# Recognition of glutathione peroxidase by a helical minibinder

The target was a eukaryotic glutathione peroxidase, a member of an enzyme family that reduces peroxides. Its binding site consisted mostly of loops, which offered a mixture of aromatic side chains, polar groups and exposed backbone.

Target sequence: MASQSNTKSVHDFTVKDARGNDVNLADYKGKVLLLVNVASQCGLTNSNYTELNQLYEKYKGKGLEILAFPCNQFGAQEPGTNEEIVEFACTRFKAEFPIFDKVDVNGDNAAPLYKFLKSSKGGLFGDSIKWNFSKFLVDKDGNVVDRYAPTTSPLSIEKDIKKLLDA

The binder was a 67-residue miniprotein that met this surface with its second and third helices.

Starting binder sequence: QTRAELIREVREKLARVRRLIAQGPDRLPEAQETLMQVFEIVRDNGLYGLAGEVDAVMIALSERMNQ

Modelled complex:
């Protein structure tokens, strides 16, 4: 059926927002994207949400978009419904970046977007997503250009984001 | 491997991560590799009772790496 050569872009995927509506990622053409699997009950939750908000506040007007995907696969640290997760992020951290439908990122039921992200950029320690707050950086053309471990803080990615925004 | 053996392995690796952090920045890549192995063991074997121990080491490493 379809050729696979055209599937090398994030823009080829559709995901669900927190309300279950389709979001075509082609709508993000021209934006630099930081994709992060998130959890509300992880030891890194406070620091990551804080720093993601700081990046978003500074760069959203310059073409950065942060796409947060809740995932319960790591320590069961994201057990809530989409509504509870969004309320937590908005109330506690005043997050303004979009939070999507909860997904699996590993295994047979992993979201197609995450299967693509992992195949496009393997980690230093193998392909699978290792824990909460793994990050993927995507350029304006939808190419996956880098991948960051959970222990890499969002602010430490700022230099790479600026480089892609200025490209 | 038994569950008790996996728990011991995780704890030994967490202790190793702390030692590597203390040895200085040249050892941080090895500390990160070791912690990623811990994540895999905990994730793949459902060892969620260790989450607090893992969180403590993960925070320490993250703070050191991002200075």
């Amino acid at each position: 059926m379809a050729s696979q050569s055209n599937t090398k872009s994030v823009h080829d995927f559709t995901v669900k927002d927190a309300r279950g509506n389709d979001v075509n990622l082609a709508d993000y053409k021209g934006k630099v994207l930081l994709l992060v699997n998130v959890a509300s009950q992880c030891g890194l939750t406070n620091s990551n949400y804080t720093e993601l908000n700081q990046l978003y506040e500074k760069y959203k007007g310059k073409g950065l978009e942060i796409l947060a995907f809740p995932c319960n696969q790591f320590g069961a640290q994201e057990p809530g419904t989409n509504e509870e997760i969004v309320e937590f992020a908005c109330t506690r951290f005043k997050a303004e970046f979009p939070i999507f439908d909860k997904v699996d990122v590993n295994g047979d039921n992993a979201a197609p977007l995450y299967k693509f992200l992992k195949s496009s950029k393997g980690g230093l320690f193998g392909d699978s997503i290792k824990w909460n707050f793994s990050k993927f950086l995507v350029d304006k053309d939808g190419n996956v250009v880098d991948r960051y471990a959970p222990t890499t803080s969002p602010l430490s990615i700022e230099k790479d984001i600026k480089k892609l925004l200025d490209a | 491997q038994t569950r008790a053996e996996l728990i011991r392995e995780v704890r030994e690796k967490l202790a190793r991560v702390r030692r590597l952090i203390a040895q200085g920045p040249d050892r941080l890549p090895e500390a990160q590799e070791t912690l990623m192995q811990v994540f895999e063991i905990v994730r793949d074997n459902g060892l969620y009772g260790l989450a607090g121990e893992v969180d403590a080491v993960m925070i320490a490493l993250s703070e050191r790496m991002n200075q």

Binder helix 2 lay along the target loop running from F125 to W131, while helix 3 reached from target G75, past G43 and L44, to the loop bearing T151 and S153. All structures and binding outcomes described here were computed predictions, not measurements. Each mutant was made from, and compared with, the best design up to that point, called the baseline.

## The surface around target W131 and L44

With V42N, in helix 2, the predicted hold of the binder on the target loosened. Valine had rested against the indole ring of target W131, whereas the asparagine mutant could not be placed reliably enough to assign contacts. A polar amide was presumably a poor replacement for hydrocarbon beside this ring, and the starting design remained the baseline.

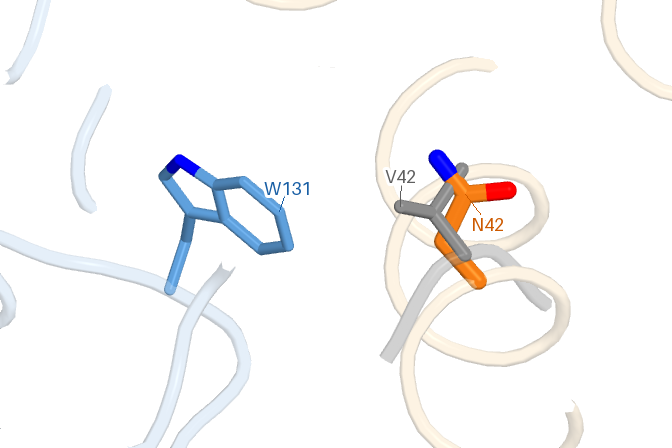
The V42N substitution beside target W131, with the old side chain in gray, the new one in orange and the target in blue. Each close-up shows one of several predicted models, with close polar atoms joined by dashes; the discussion ignores those that don't recur across predictions.

Our calculations indicated that M58A, in helix 3, favored complex formation with the target. Methionine had touched target L44 and W131, and alanine kept only the contact with L44. That a shorter side chain did better suggested a cramped position, where removing bulk let the helix settle more comfortably. This mutant became the baseline.

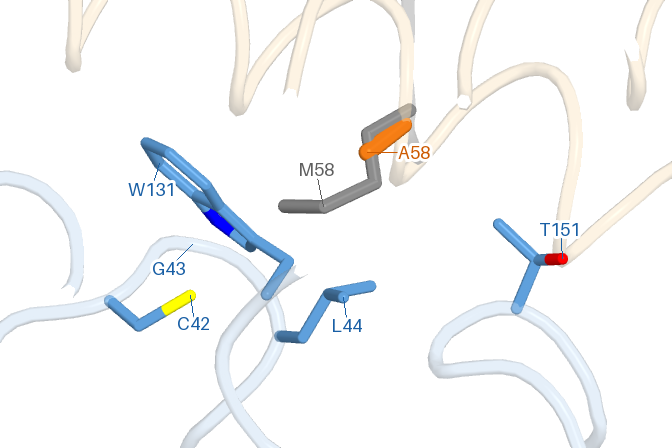
The M58A substitution among target C42, G43, L44, W131 and T151.

## The end of helix 3

On carrying N66T, the binder was expected to lose affinity for the target. Asparagine had lain against target S153 and formed hydrogen bonds with S156 and the backbone of T151 and S153. Threonine only grazed S153, probably because its short, branched side chain could not reach the same partners. Contacts of binder Q32 with target F125 and of binder Y48 with target A76 also disappeared, and the substitution was dropped.

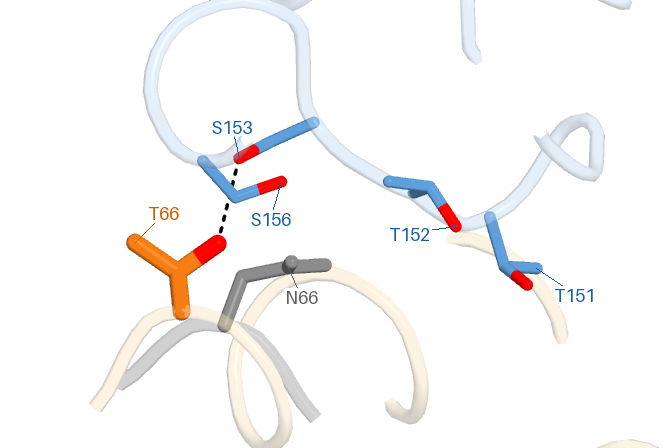
The N66T substitution near target T151, T152, S153 and S156.

N66K, at the same position, was likely an improvement. Lysine gave up the hydrogen bonds of asparagine but stayed against target S153 and formed a salt bridge with target E51. In addition, binder L61 and M65 came into contact with target T151. The gain may have come from the charge pair, from closer seating of the helix end, or from both. N66K joined M58A in the baseline.

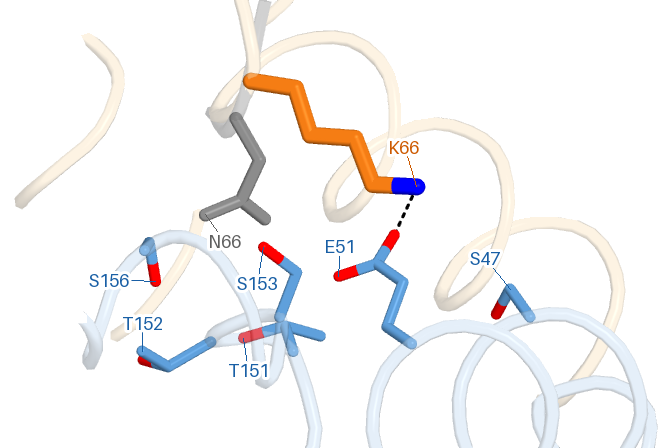
The N66K substitution with target S47, E51, T151, T152, S153 and S156.

## Side chains facing target L44 and W131

Following A58Q, modelled binding to the target was greatly reduced. Glutamine touched target L44 as alanine had, but binder S62 lost both its packing and its backbone hydrogen bond at target T151, and binder M65 parted from T151 as well. The larger side chain plausibly propped helix 3 away from the surface, consistent with the earlier preference for alanine over methionine. Alanine was retained.

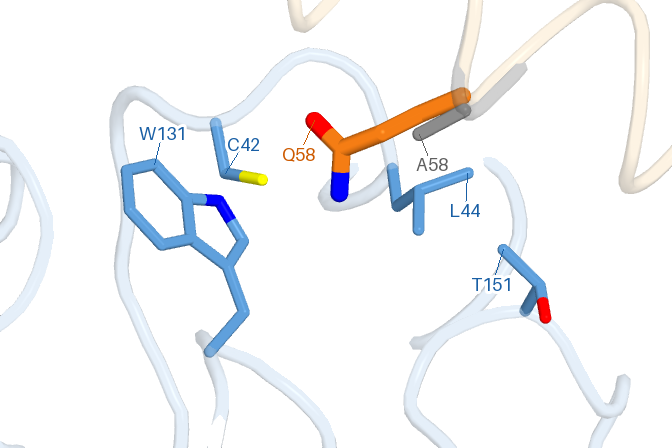
The A58Q substitution among target C42, L44, W131 and T151.

With V42I, the computed grip on the target weakened. Isoleucine met target W131 just as valine had, so the contacts alone did not explain the result. Taken with V42N, it suggested that this position was sensitive to size as well as polarity, with little room for an extra carbon. The baseline kept valine.

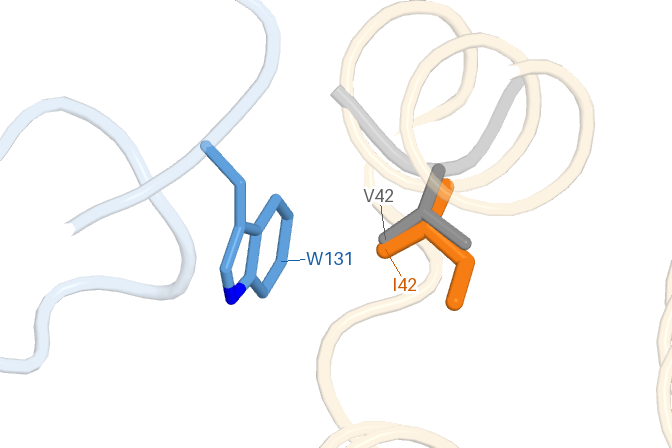
The V42I substitution beside target W131.

## Along the target segment from C42 to S47

Our calculations indicated that E63N, in helix 3, was roughly neutral toward complex formation. Neither glutamate nor asparagine made a persistent contact with the target, which probably made the charge here unimportant. Binder Q32 slipped from target F125 and binder M65 from target T151 without evident cost. The baseline was unchanged.

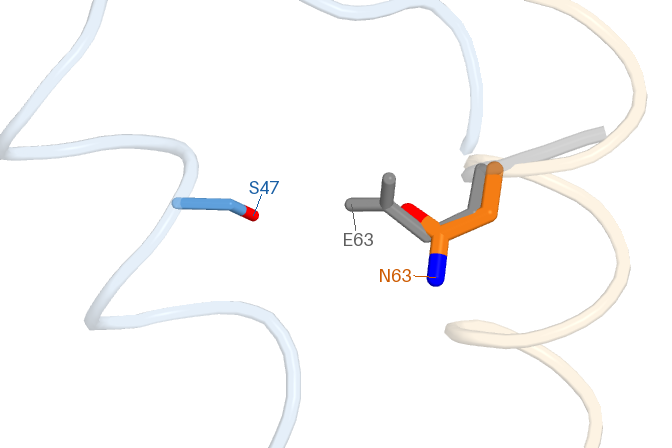
The E63N substitution shown with target S47.

When the binder carried D55L, its predicted affinity fell sharply. The aspartate, in helix 3, had nestled against target C42 and G43, forming hydrogen bonds with the G43 backbone and with target Q77 and W131. Leucine, which has no side-chain acceptor for such bonds, leaned on target L44 instead.

Binder A58 lost its own contact with L44 and binder M65 left target T151, while new contacts of binder Y48 with target F74 and W131 did not compensate. The carboxylate appeared to serve as a polar anchor linking separate target loops, and it stayed in the baseline.

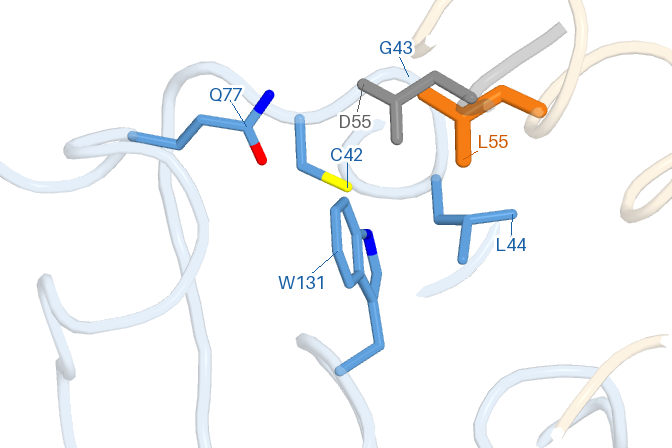
The D55L substitution among target C42, G43, L44, Q77 and W131.

## The middle of helices 2 and 3

F39V, in helix 2, was likely a major setback. Phenylalanine had spanned target K130, W131 and P150. Valine still touched K130 and W131 but fell short of P150, and binder M36 lost contact with target A149. Both side chains are hydrophobic, so the difference probably lay in the breadth and reach of the aromatic ring. The substitution was not kept.

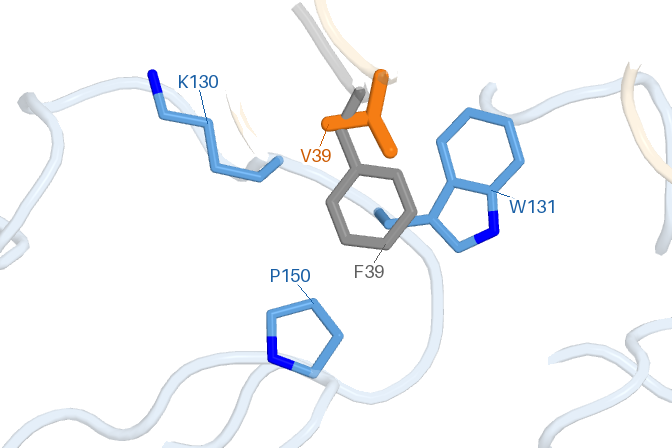
The F39V substitution with target K130, W131 and P150.

Following I59L, in helix 3, predicted binding was greatly enhanced. Isoleucine had lain against target G43, whereas leucine met the side chain of target L44. Binder A51 also gained a contact with target W131, although binder M65 lost its contact with target T151.

Leucine and isoleucine are isomers, which pointed to shape as the cause. Moving the branch farther from the backbone may have given a better nonpolar fit, and the greater helical propensity of leucine may also have helped. The baseline now carried M58A, I59L and N66K.

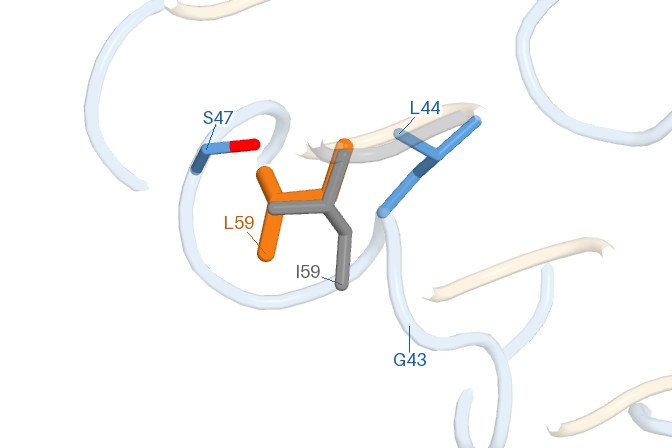
The I59L substitution near target G43, L44 and S47.

## Helix 2 beside target F125

With Q32H, the modelled hold on the target was essentially unchanged. Histidine preserved the hydrogen bond that glutamine had made to target T151, so the imidazole seemed an adequate stand-in for the amide. Contacts of binder M36 with target P150 and of binder L61 with T151 lapsed without a clear penalty. Glutamine remained in the baseline.

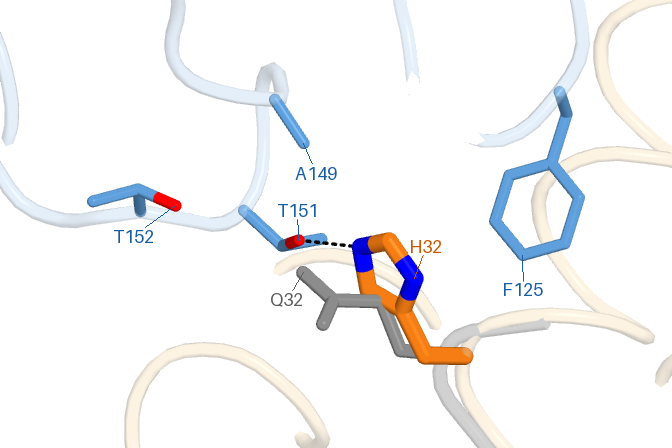
The Q32H substitution with target F125, A149, T151 and T152.

Our calculations indicated that E33L neither favored nor disfavored the complex appreciably. Glutamate had rested on target F125, while leucine found no lasting partner, despite its general suitability for packing against aromatic rings. The original contact therefore seemed to contribute little, and the substitution was not carried forward.

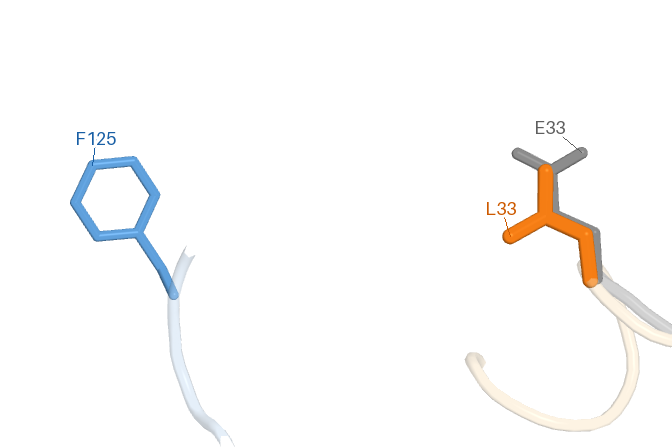
The E33L substitution beside target F125.

For a binder carrying Q32F, affinity was expected to hold about steady. Phenylalanine traded the hydrogen bond to target T151 for packing against target F125 and A149, while binder M36 lost touch with target P150. Either the polar and nonpolar interactions were of similar worth or neither mattered much. The baseline stood.

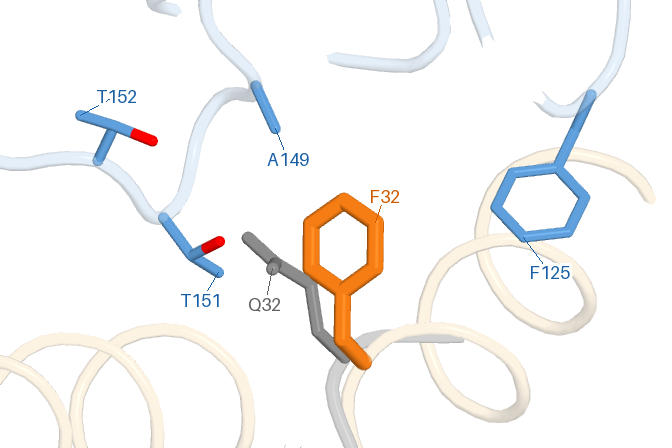
The Q32F substitution with target F125, A149, T151 and T152.

## Helix 3 along target T151 to S156

K66H was likely a wash. Histidine lost the salt bridge to target E51 but lay against target T152, S153 and S156, forming a hydrogen bond with S156. Binder L61 meanwhile left target T151. The salt bridge was apparently replaceable, perhaps because a compact polar ring could recover similar value from the neighboring residues. Lysine was retained.

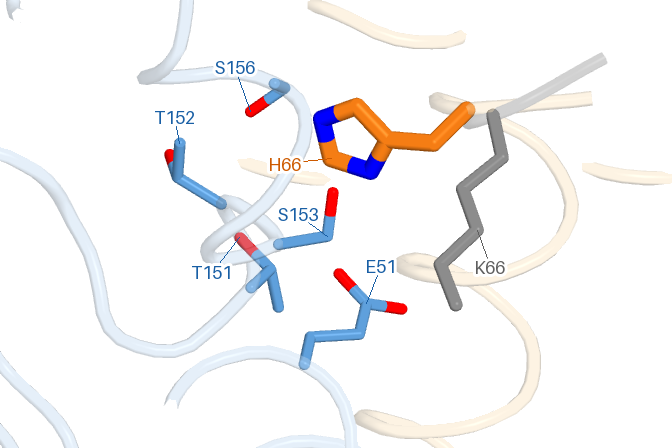
The K66H substitution with target E51, T151, T152, S153 and S156.

Following L61T, computed binding was practically unaltered. Threonine touched target T151 as leucine had, and binder M65 regained its contact there. This contact did not seem to require a large hydrophobic side chain, but the mutant offered no clear advantage and did not replace the baseline.

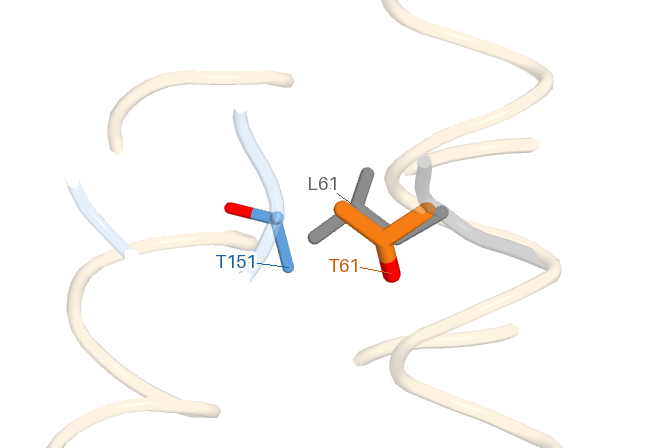
The L61T substitution beside target T151.

With K66Y, the predicted hold on the target loosened markedly. Tyrosine spread over target T151, T152, S153 and S156 and formed a hydrogen bond with T152, while the salt bridge to target E51 and the contact of binder L61 with T151 were lost. Histidine had incurred the same losses harmlessly, so they could not by themselves explain the decline. The larger ring may have been hard to accommodate, however extensive its contacts. Lysine again stayed.

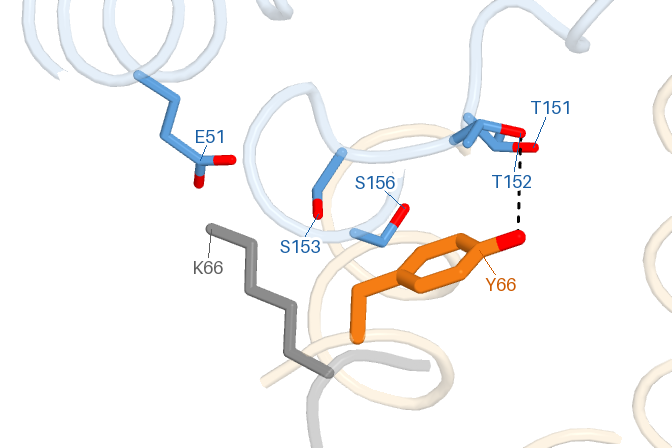
The K66Y substitution with target E51, T151, T152, S153 and S156.

## Around target Q77, K130 and W131

Our calculations indicated that A51E, in binder helix 3, strongly disfavored complex formation. Alanine had sat against target W131, whereas the glutamate lay against target Q77 instead. A space suited to a methyl group probably could not accept the longer side chain, and a negative charge one turn from binder D55 may have added to the cost. The substitution was discarded.

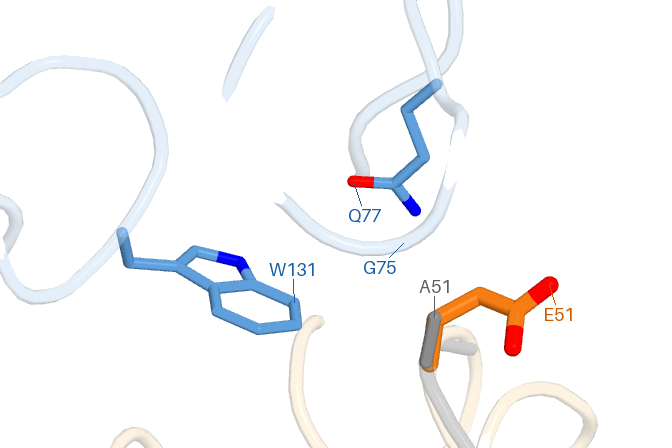
The binder's A51E substitution near target G75, Q77 and W131.

When the binder carried E40D, in helix 2, its expected affinity stayed about level. Although shorter by a methylene group, aspartate preserved both the packing and the salt bridge with target K130, which may explain the tolerance. Binder R43 lost its hydrogen bonds to target S128 and the I129 backbone, and binder M36 lost contact with target P150, all with little net effect. The baseline kept glutamate.

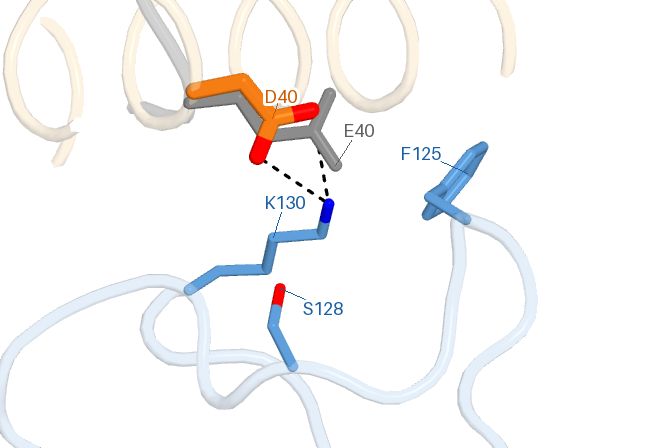
The E40D substitution with target F125, S128 and K130.

A51H was likely a severe setback. Like glutamate at this binder position, histidine gave up the contact with target W131 and touched target Q77. Since an acidic chain and a largely neutral ring both fared badly, excess size was a simpler explanation than charge. Alanine remained.

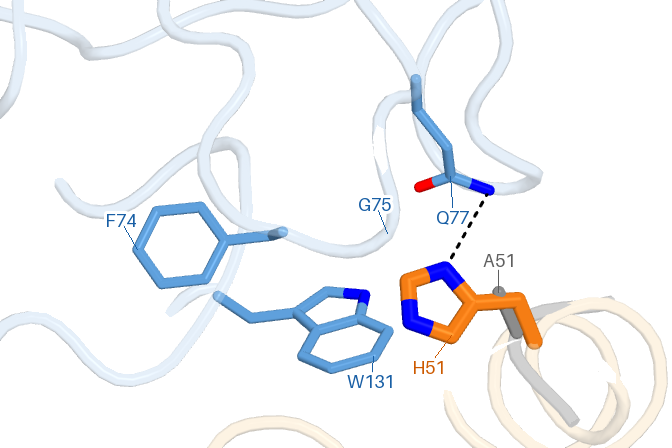
The binder's A51H substitution near target F74, G75, Q77 and W131.

## The interface as a whole

The best design in the series combined M58A, I59L and N66K, all in helix 3. It was predicted to bind far better than the starting design, and its interface was modelled with confidence.

Final binder sequence: QTRAELIREVREKLARVRRLIAQGPDRLPEAQETLMQVFEIVRDNGLYGLAGEVDAVALALSERMKQ

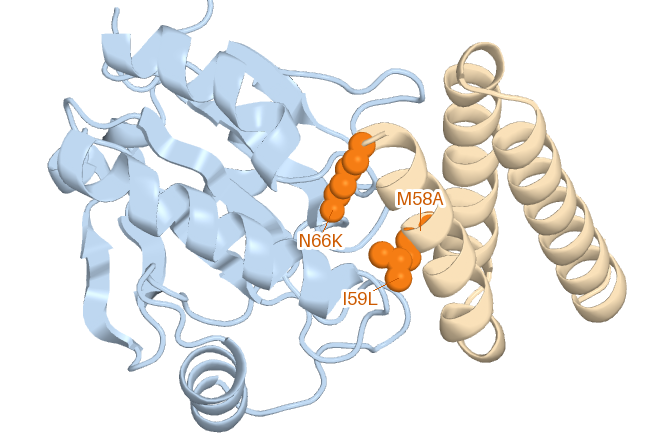
The final complex, with the target in pale blue, the binder in pale orange and the side chains changed by M58A, I59L and N66K as orange spheres.

The predictions favored a closely fitted center around target W131 and L44. On the binder, this meant a broad aromatic ring at position 39 to span target W131 and P150, valine at 42 against W131, and leucine at 59 against L44. Binder positions 51 and 58 did best with the small side chain of alanine. Amid this nonpolar packing, the favored residue at 55 was aspartate, hydrogen-bonded to target Q77, W131 and the G43 backbone.

Toward the edges, the predictions allowed more freedom. Binder position 66 was served about equally by lysine paired with target E51 and by histidine bonded to target S156. Either acidic residue at binder position 40 suited target K130, and positions 32, 33, 61 and 63 tolerated the substitutions tried.

The changes to avoid in the binder, by the same predictions, were added bulk at 51 or 58, a larger or polar residue at 42, a small one at 39, a hydrophobic replacement at 55, and threonine or tyrosine at 66.